# Fitting a nanobody to a Lokiarchaeota Roadblock/LAMTOR2 protein

The surface this nanobody covers is a short helical stretch with hydrophobic side chains, bordered by loops that mix charged and nonpolar residues. It belongs to a Roadblock/LAMTOR2 domain-containing protein from Candidatus Lokiarchaeota archaeon.

Target sequence: MKDVINSTQICNFLDDVEHNFPNFVAAVISDSDGLPIGSKIPKGFQYQENILALEAITREKGFLENSNYIKVKVALNEDKSVRLLLLLNKPKNYLNGFKNLKRIVQRQMLF

Starting nanobody (VHH): QVQLQESGGGLVQAGGSLRLSCAASGSISSILYAGWYRQAPGKEREQVAGILSSGRTYYADSVKGRFTISRDNDTVYLQMNSLKPEDTAVYYCAALIVRSGGGGSRSWYWGQGTQVTVSS

Computed backbone of the complex, before any changes:
Amino acid sequence: MKDVINSTQICNFLDDVEHNFPNFVAAVISDSDGLPIGSKIPKGFQYQENILALEAITREKGFLENSNYIKVKVALNEDKSVRLLLLLNKPKNYLNGFKNLKRIVQRQMLF
Amino acid sequence: QVQLQESGGGLVQAGGSLRLSCAASGSISSILYAGWYRQAPGKEREQVAGILSSGRTYYADSVKGRFTISRDNDTVYLQMNSLKPEDTAVYYCAALIVRSGGGGSRSWYWGQGTQVTVSS
Repeated sequence: MKDVINSTQICNFLDDVEHNFPNFVAAVISDSDGLPIGSKIPKGFQYQENILALEAITREKGFLENSNYIKVKVALNEDKSVRLLLLLNKPKNYLNGFKNLKRIVQRQMLF
Repeated sequence: QVQLQESGGGLVQAGGSLRLSCAASGSISSILYAGWYRQAPGKEREQVAGILSSGRTYYADSVKGRFTISRDNDTVYLQMNSLKPEDTAVYYCAALIVRSGGGGSRSWYWGQGTQVTVSS
């Protein structure tokens, strides 16, 4: 039986993701039903948390398909029941951020 | 394929009511989320209301207590009461749909929009 996920641990995970992307805009973690588990969204952002959570589980034509953001969608666990949506502005030096994201996702034991 | 068709828009006096409908048709396995969005001239499109397959609902602060979203199978409704001139907009239905036979594909679909005009 999985433990209840600590909100502080989720915040620390999202802070770590943000730290690795200078061009970070927003992030939302979603379950397989599109319910938000945690998020880091700028105040007054154009897209609401619930919509971003649904975008995280969208596989083809997305809600944000016409936006100028780079949309990164990553599974956070083996059965892919928890997913991250990461929104970025156009970057200059993205390669380290993506390598570090892969490592952060692989190391975490929260999900 | 999948299509969304809105209906129920029109002209109504302030304080009046309208009921919008969004019928989804085509090769649909399930609807994970359906919602209503609106866009007034010169403004950005905004979320009005939404409903998850679980029945959980979302409402914009500007419509809470006046609008009610509901769902009956593949049709989504928006009951709009106590309408105000600032509710005037084109209302769009949008849904995150899993297609039949598509290997679990999850895609967003949009309707063409229906005009709601609230006169003072």

Numbering runs sequentially along each chain, without an antibody scheme. All structures and binding changes here are computed, not measured in the lab.

At the start, the binder's Tyr33 rests on the target's helical Ile51 and Leu54, and its CDR2 meets target Leu35 and Asn50. CDR3 follows the target loop from Thr58 to Phe63. Each candidate is built from the working design, the best so far, and compared with it. Substitutions are always in the binder.

## Candidate 1

What does p.Trp108Val in CDR3 do?

Prediction: The modelled interface improves, and this becomes the working design. Valine gives up tryptophan's contacts with target Leu54 and Thr58, but keeps the backbone hydrogen bond to Lys61 and packs against Lys61, Gly62 and Phe63. The binder's Tyr33 trades target Ile51 for Phe63, and its Gln47 gains a hydrogen bond to target Asn50. The smaller side chain may let its neighbours settle around the target's phenylalanine.

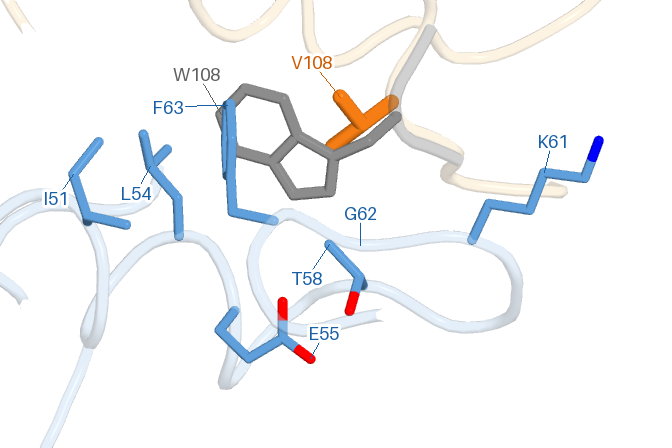
The p.Trp108Val substitution near target Leu54, Thr58, Lys61 and Phe63, with the old side chain gray, the new one orange and target residues blue. Throughout, dashed lines are the polar contacts of just the one model drawn; some don't hold up in repeat predictions, and the text doesn't count them.

## Candidate 2

How does the design fare with p.Arg56His in CDR2 and p.Arg106Asp in CDR3?

Prediction: It comes out ahead, and both substitutions carry forward. His56 lies against target Leu35, as arginine did. Arg106 hydrogen-bonded through its backbone to target Arg59 and Glu60; Asp106 also bonds to that backbone, and adds packing on Thr58 and Arg59 and a salt bridge to Arg59. An acid plausibly suits this positive neighbour, although neither substitution is tested alone.

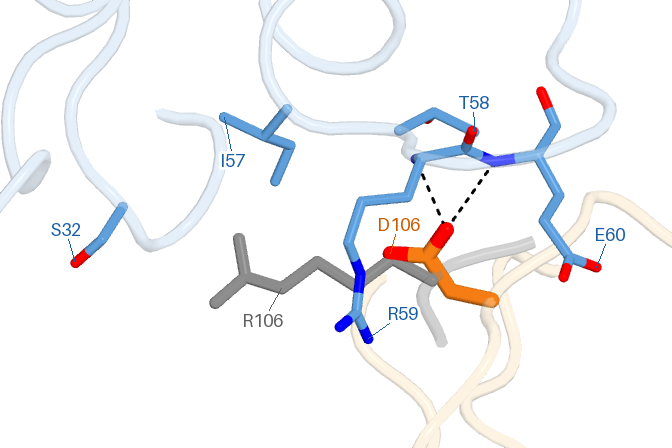
The p.Arg106Asp substitution beside target Thr58, Arg59 and Glu60.

## Candidate 3

What follows from p.Leu52Lys in CDR2, with p.Leu96Tyr and p.Ser107Arg in CDR3?

Prediction: This candidate is far less likely to bind, by the model, and is dropped. Leu52 had covered target Leu35, Leu96 had touched Thr58, and Ser107 had hydrogen-bonded to Glu60 and the Lys61 backbone. Added charge or bulk could disturb these sites, but no reliable pose emerges to show which.

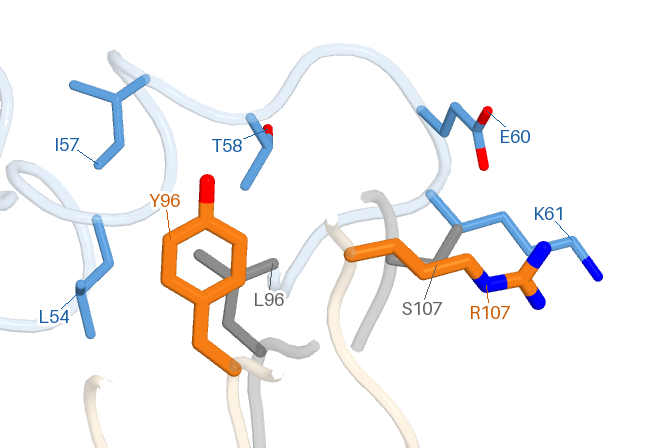
The p.Leu96Tyr and p.Ser107Arg substitutions with target Leu54, Thr58, Glu60 and Lys61.

## Candidate 4

What happens when p.Val108Trp returns tryptophan to CDR3?

Prediction: The modelled interface deteriorates sharply, so valine stays. Tryptophan keeps the backbone bond to target Lys61 and reaches Leu54 again, but the binder's Tyr33 and Ala94 both lose target Phe63. As in candidate 1, the large ring seems to gain its own contacts at its neighbours' expense.

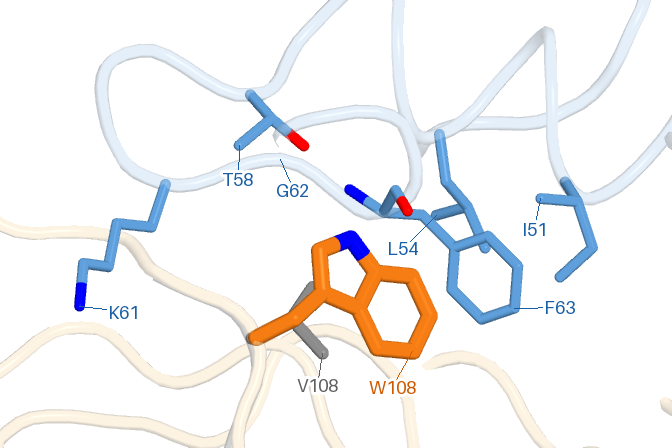
The p.Val108Trp substitution among target Leu54, Lys61, Gly62 and Phe63.

## Candidate 5

Does p.Tyr58Trp in CDR2 make a difference?

Prediction: Predicted binding is essentially unchanged, and tyrosine remains. The wider ring keeps target Asn50 and adds Gln48. Meanwhile, CDR3 loses some contacts with target Thr58 and Glu60, which may offset the gain.

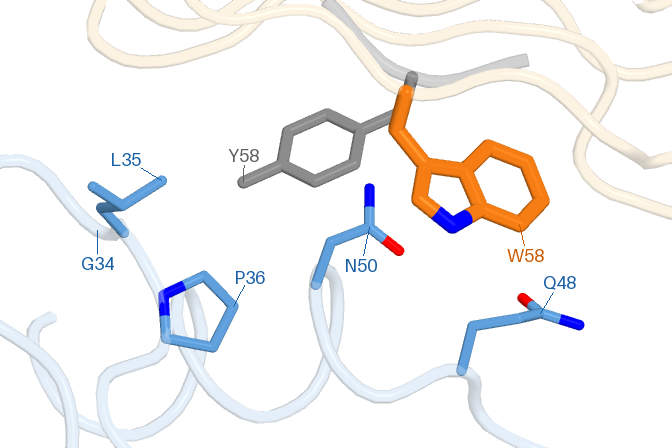
The p.Tyr58Trp substitution next to target Gln48 and Asn50.

## Candidate 6

How does CDR3 respond to p.Val108Pro?

Prediction: The candidate is predicted to bind much more weakly and is set aside. Proline still touches target Gly62 and Phe63, but the backbone hydrogen bond to Lys61 disappears, as does the salt bridge from binder Arg99 to target Glu60. Proline has no amide hydrogen and restricts the backbone, so it probably disrupts the pairing of the two loops.

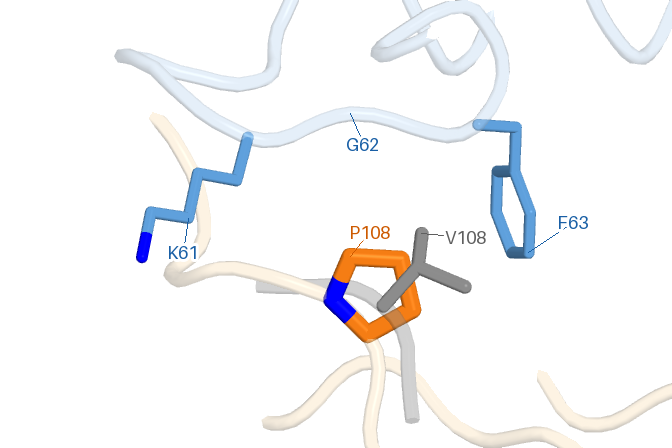
The p.Val108Pro substitution facing target Lys61, Gly62 and Phe63.

## Candidate 7

What comes of p.Tyr33Phe in CDR1, with p.Leu52Pro and p.Tyr58Phe in CDR2?

Prediction: The trio falls far behind in the prediction and is discarded. The original side chains met target Leu54 and Phe63, Leu35, and Asn50, respectively. Losing two hydroxyls or constraining CDR2 could matter, but the model cannot place this binder with confidence, leaving the cause open.

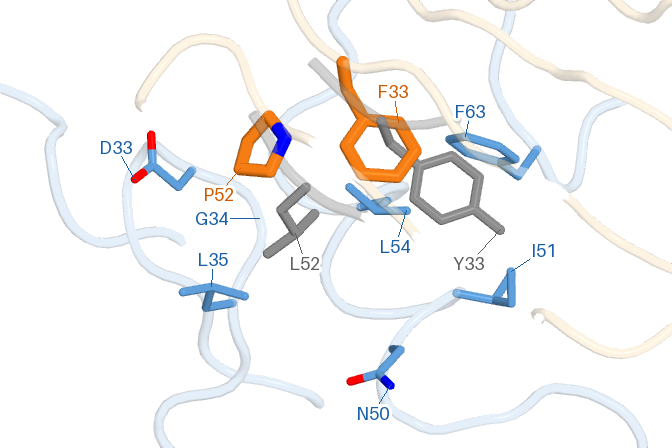
The p.Tyr33Phe and p.Leu52Pro substitutions with target Leu35, Ile51, Leu54 and Phe63.

## Candidate 8

What is the effect of adding a methyl group to CDR3 through p.Gly104Ala?

Prediction: The modelled interface is about as good as before, and glycine stays. Glycine's backbone hydrogen bond to target Arg59 gives way to alanine packing on the same residue, while binder Ser105 leaves target Glu60. The exchange appears roughly even.

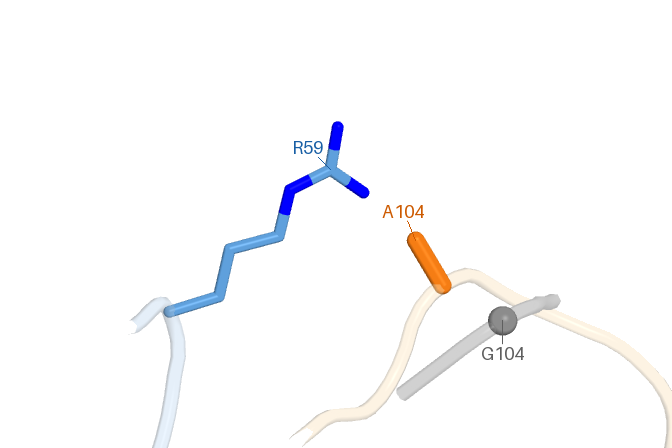
The p.Gly104Ala substitution beside target Arg59.

## Candidate 9

Where does p.Leu52Phe in CDR2, combined with p.Gly104Leu and p.Val108Ile in CDR3, lead?

Prediction: Predicted binding is greatly reduced, and none is kept. All three enlarge residues that met the target, at Leu35, Arg59 and the Lys61 to Phe63 stretch respectively. Crowding is conceivable, but there is no dependable pose to confirm it.

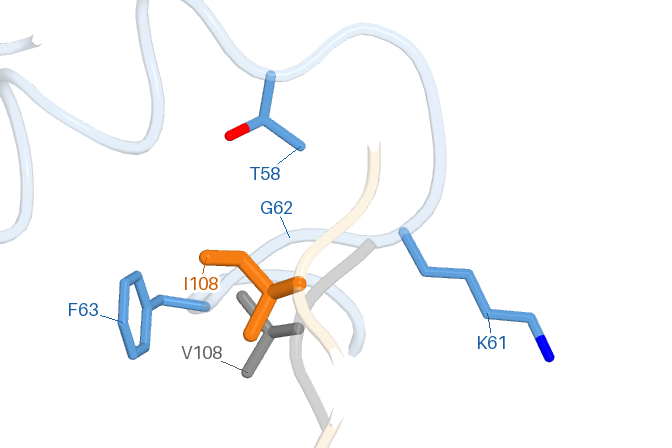
The p.Val108Ile substitution near target Lys61, Gly62 and Phe63.

## Candidate 10

How do p.Leu32Lys in CDR1, p.Tyr58Trp in CDR2 and p.Ser107Lys in CDR3 perform together?

Prediction: The candidate is predicted to bind more tightly and becomes the working design. Lys32 grazes target Ile57, where leucine had no steady contact, and Trp58 adds Gln48 to Asn50. Lys107 loses serine's hydrogen bonds but still packs on target Lys61.

Elsewhere, binder Tyr33 regains target Ile51 and Leu96 regains Leu54. Asp106 shifts its backbone pairing from target Glu60 to Lys61, and binder Arg99 loses its salt bridge. Fuller coverage of the helix may explain the gain. Since Trp58 alone was neutral, one or both lysines probably contribute, perhaps in combination with it.

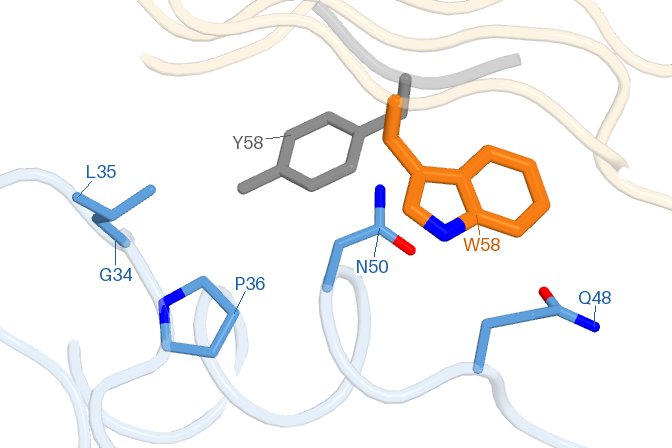
The p.Tyr58Trp substitution with target Leu35, Gln48 and Asn50.

## Candidate 11

What results from p.Trp58Arg in CDR2, plus p.Asp106Ser and p.Lys107Thr in CDR3?

Prediction: The modelled interface deteriorates badly, and the working design stands. Arg58 hydrogen-bonds to target Gln48, and Thr107 to Glu60. However, Ser106 lacks aspartate's packing on target Thr58 and Arg59, and binder Tyr33 and Leu96 lose target Ile51 and Leu54. The new hydrogen bonds apparently do not repay the lost packing, though no single substitution can be blamed.

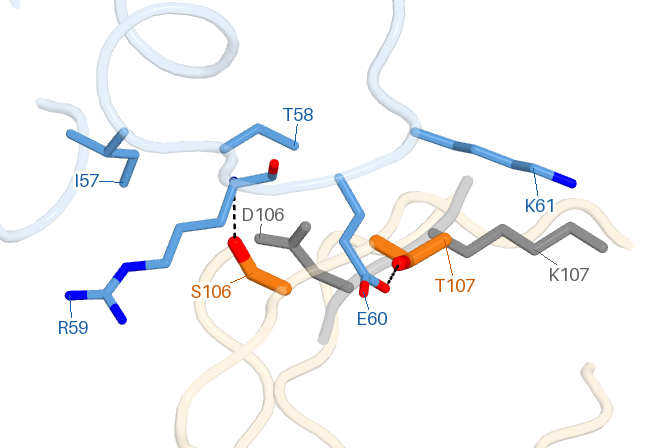
The p.Asp106Ser and p.Lys107Thr substitutions along target Thr58, Arg59, Glu60 and Lys61.

## Candidate 12

What if p.Tyr33Ser in CDR1 joins p.Leu96Ile and p.Val108Ser in CDR3?

Prediction: The model rates binding as far less likely, so all three are dropped. The replaced residues together covered target Ile51, Leu54, Thr58 and Phe63. Two small polar serines would be expected to leave this largely hydrophobic patch poorly covered, but the pose is too uncertain to tell.

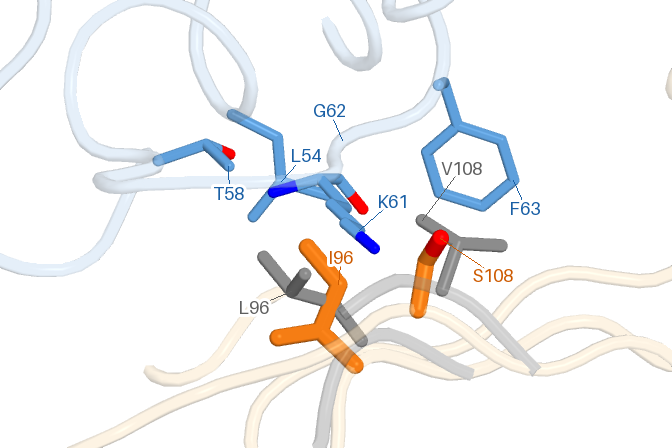
The p.Val108Ser and p.Leu96Ile substitutions, laid onto the earlier design's pose, near target Leu54, Thr58 and Phe63.

## Candidate 13

Does p.Gly103Ser in CDR3 shift the balance?

Prediction: Predicted binding hardly moves, and glycine is retained. Glycine only brushes target Arg59, whereas serine hydrogen-bonds to it through its own backbone. At the interface's edge, such a bond may be worth little more than one to water.

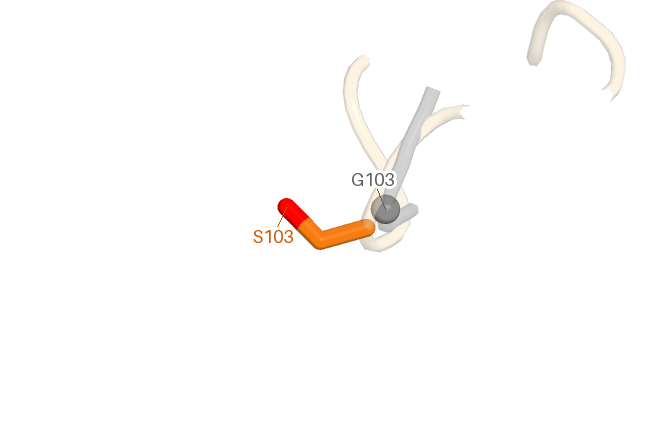
The p.Gly103Ser substitution, with no target residue close enough to be drawn.

## Candidate 14

How does p.Leu52Val in CDR2 fare alongside p.Val108Gln in CDR3?

Prediction: The pair comes out far behind and is not adopted. Val52 keeps target Leu35 but loses Gly34. Gln108 preserves valine's contacts, though it sets a polar amide beside target Phe63. The binder also loses packing on target Ile51 and Leu54 and a hydrogen bond to Gln48. Either substitution could be loosening the fit.

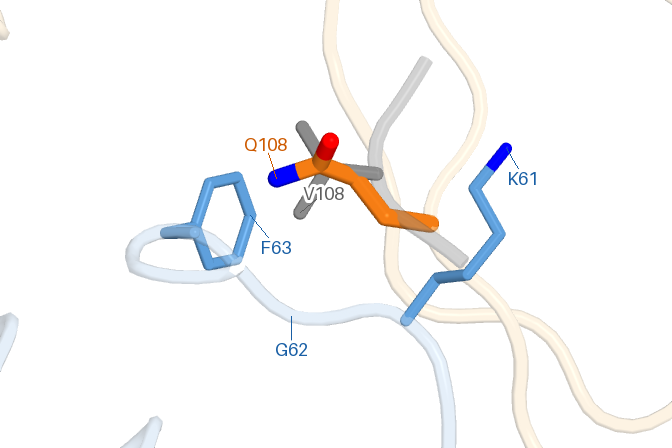
The p.Val108Gln substitution opposite target Lys61, Gly62 and Phe63.

## Candidate 15

What does p.Leu96Ile do on its own in CDR3?

Prediction: Predicted binding is reduced, and leucine stays. Isoleucine keeps target Leu54 but trades Thr58 for Phe63, while binder Tyr33 loses target Ile51 and Asp106 stops packing on Arg59. The two side chains are the same size, so the position of the branch seems to matter.

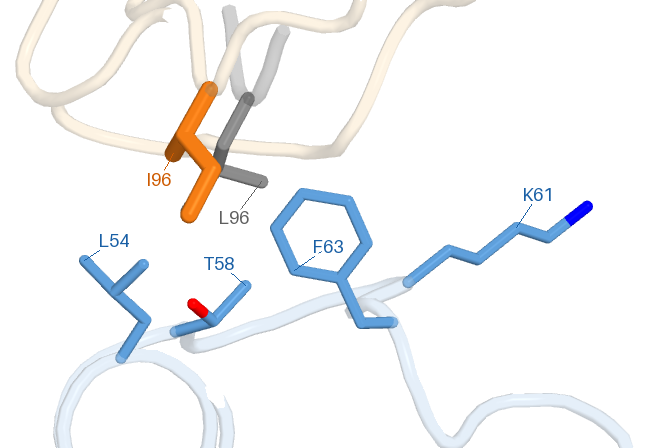
The p.Leu96Ile substitution among target Leu54, Thr58 and Phe63.

## Candidate 16

How does CDR3 take p.Leu96Phe, p.Gly103Phe and p.Gly104Ser?

Prediction: The candidate is predicted to bind far more weakly and is discarded. Leu96 had fitted against target Leu54 and Thr58, while both glycines only skimmed Arg59. Extra bulk or lost flexibility might be responsible, but the model offers no trustworthy arrangement to inspect.

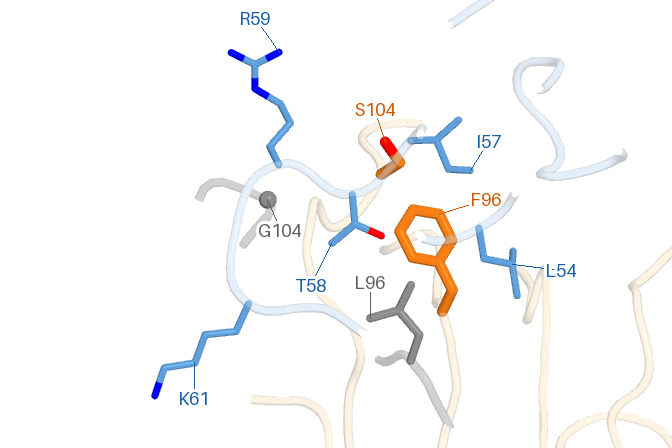
The p.Leu96Phe and p.Gly104Ser substitutions with target Leu54, Thr58 and Arg59.

## Candidate 17

What happens with p.Tyr33Asn in CDR1 and p.Leu52Ile in CDR2?

Prediction: Predicted binding drops steeply, and the working design is unchanged. Asparagine removes the ring that spanned target Ile51, Leu54 and Phe63, while isoleucine reshapes the side chain that met Gly34 and Leu35. With no credible pose, their effects cannot be separated.

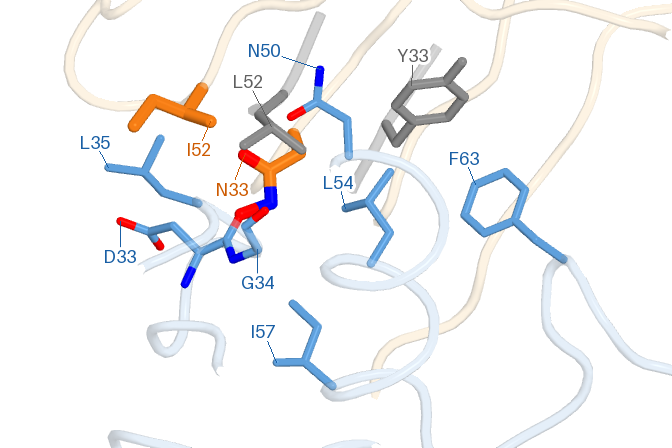
The p.Tyr33Asn and p.Leu52Ile substitutions near target Gly34, Leu35, Leu54 and Phe63.

## What this target asks of a binder

The best design is candidate 10, which has a confidently modelled interface and comes out far ahead of the start in the prediction. It carries p.Leu32Lys, p.Arg56His, p.Tyr58Trp, p.Arg106Asp, p.Ser107Lys and p.Trp108Val.

Final sequence: QVQLQESGGGLVQAGGSLRLSCAASGSISSIKYAGWYRQAPGKEREQVAGILSSGHTWYADSVKGRFTISRDNDTVYLQMNSLKPEDTAVYYCAALIVRSGGGGSDKVYWGQGTQVTVSS

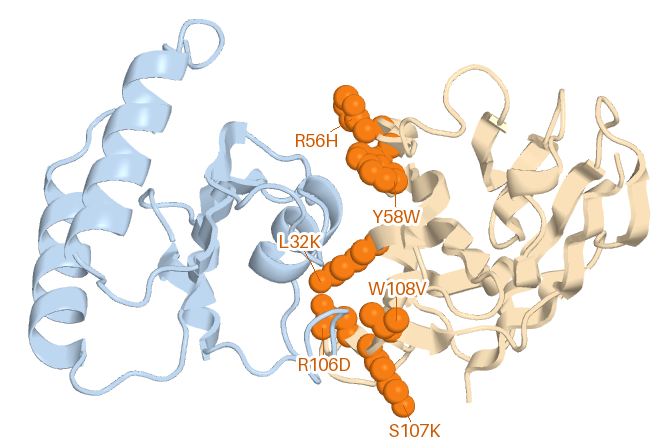
The whole final complex, with the target pale blue, the binder pale orange and side chains that differ from the start as orange spheres.

The predictions favor shared hydrophobic coverage of target Ile51, Leu54 and Phe63. The binder's aromatic Tyr33 spans all three, Leu96 meets Leu54 and Thr58, and Tyr37, Ala94, Val108 and Trp110 gather around Phe63. The clearest preferences are leucine over isoleucine at binder position 96, and compact valine at 108, with its backbone free to bond to target Lys61.

Along the target's charged loop, the favored design has Asp106 bonding to the backbone and Lys107 packing on Lys61, though both arrive with other substitutions. In CDR2, Leu52 and His56 cover target Leu35, and either tyrosine or tryptophan at 58 serves beside target Asn50. Small substitutions at binder positions 103 and 104 make little difference.

The predictions argue against tryptophan or proline at 108, and against trading packing for extra hydrogen bonds. Every candidate that replaces Tyr33 or Leu52 also falls far behind, always with other substitutions present, so keeping both is the cautious choice.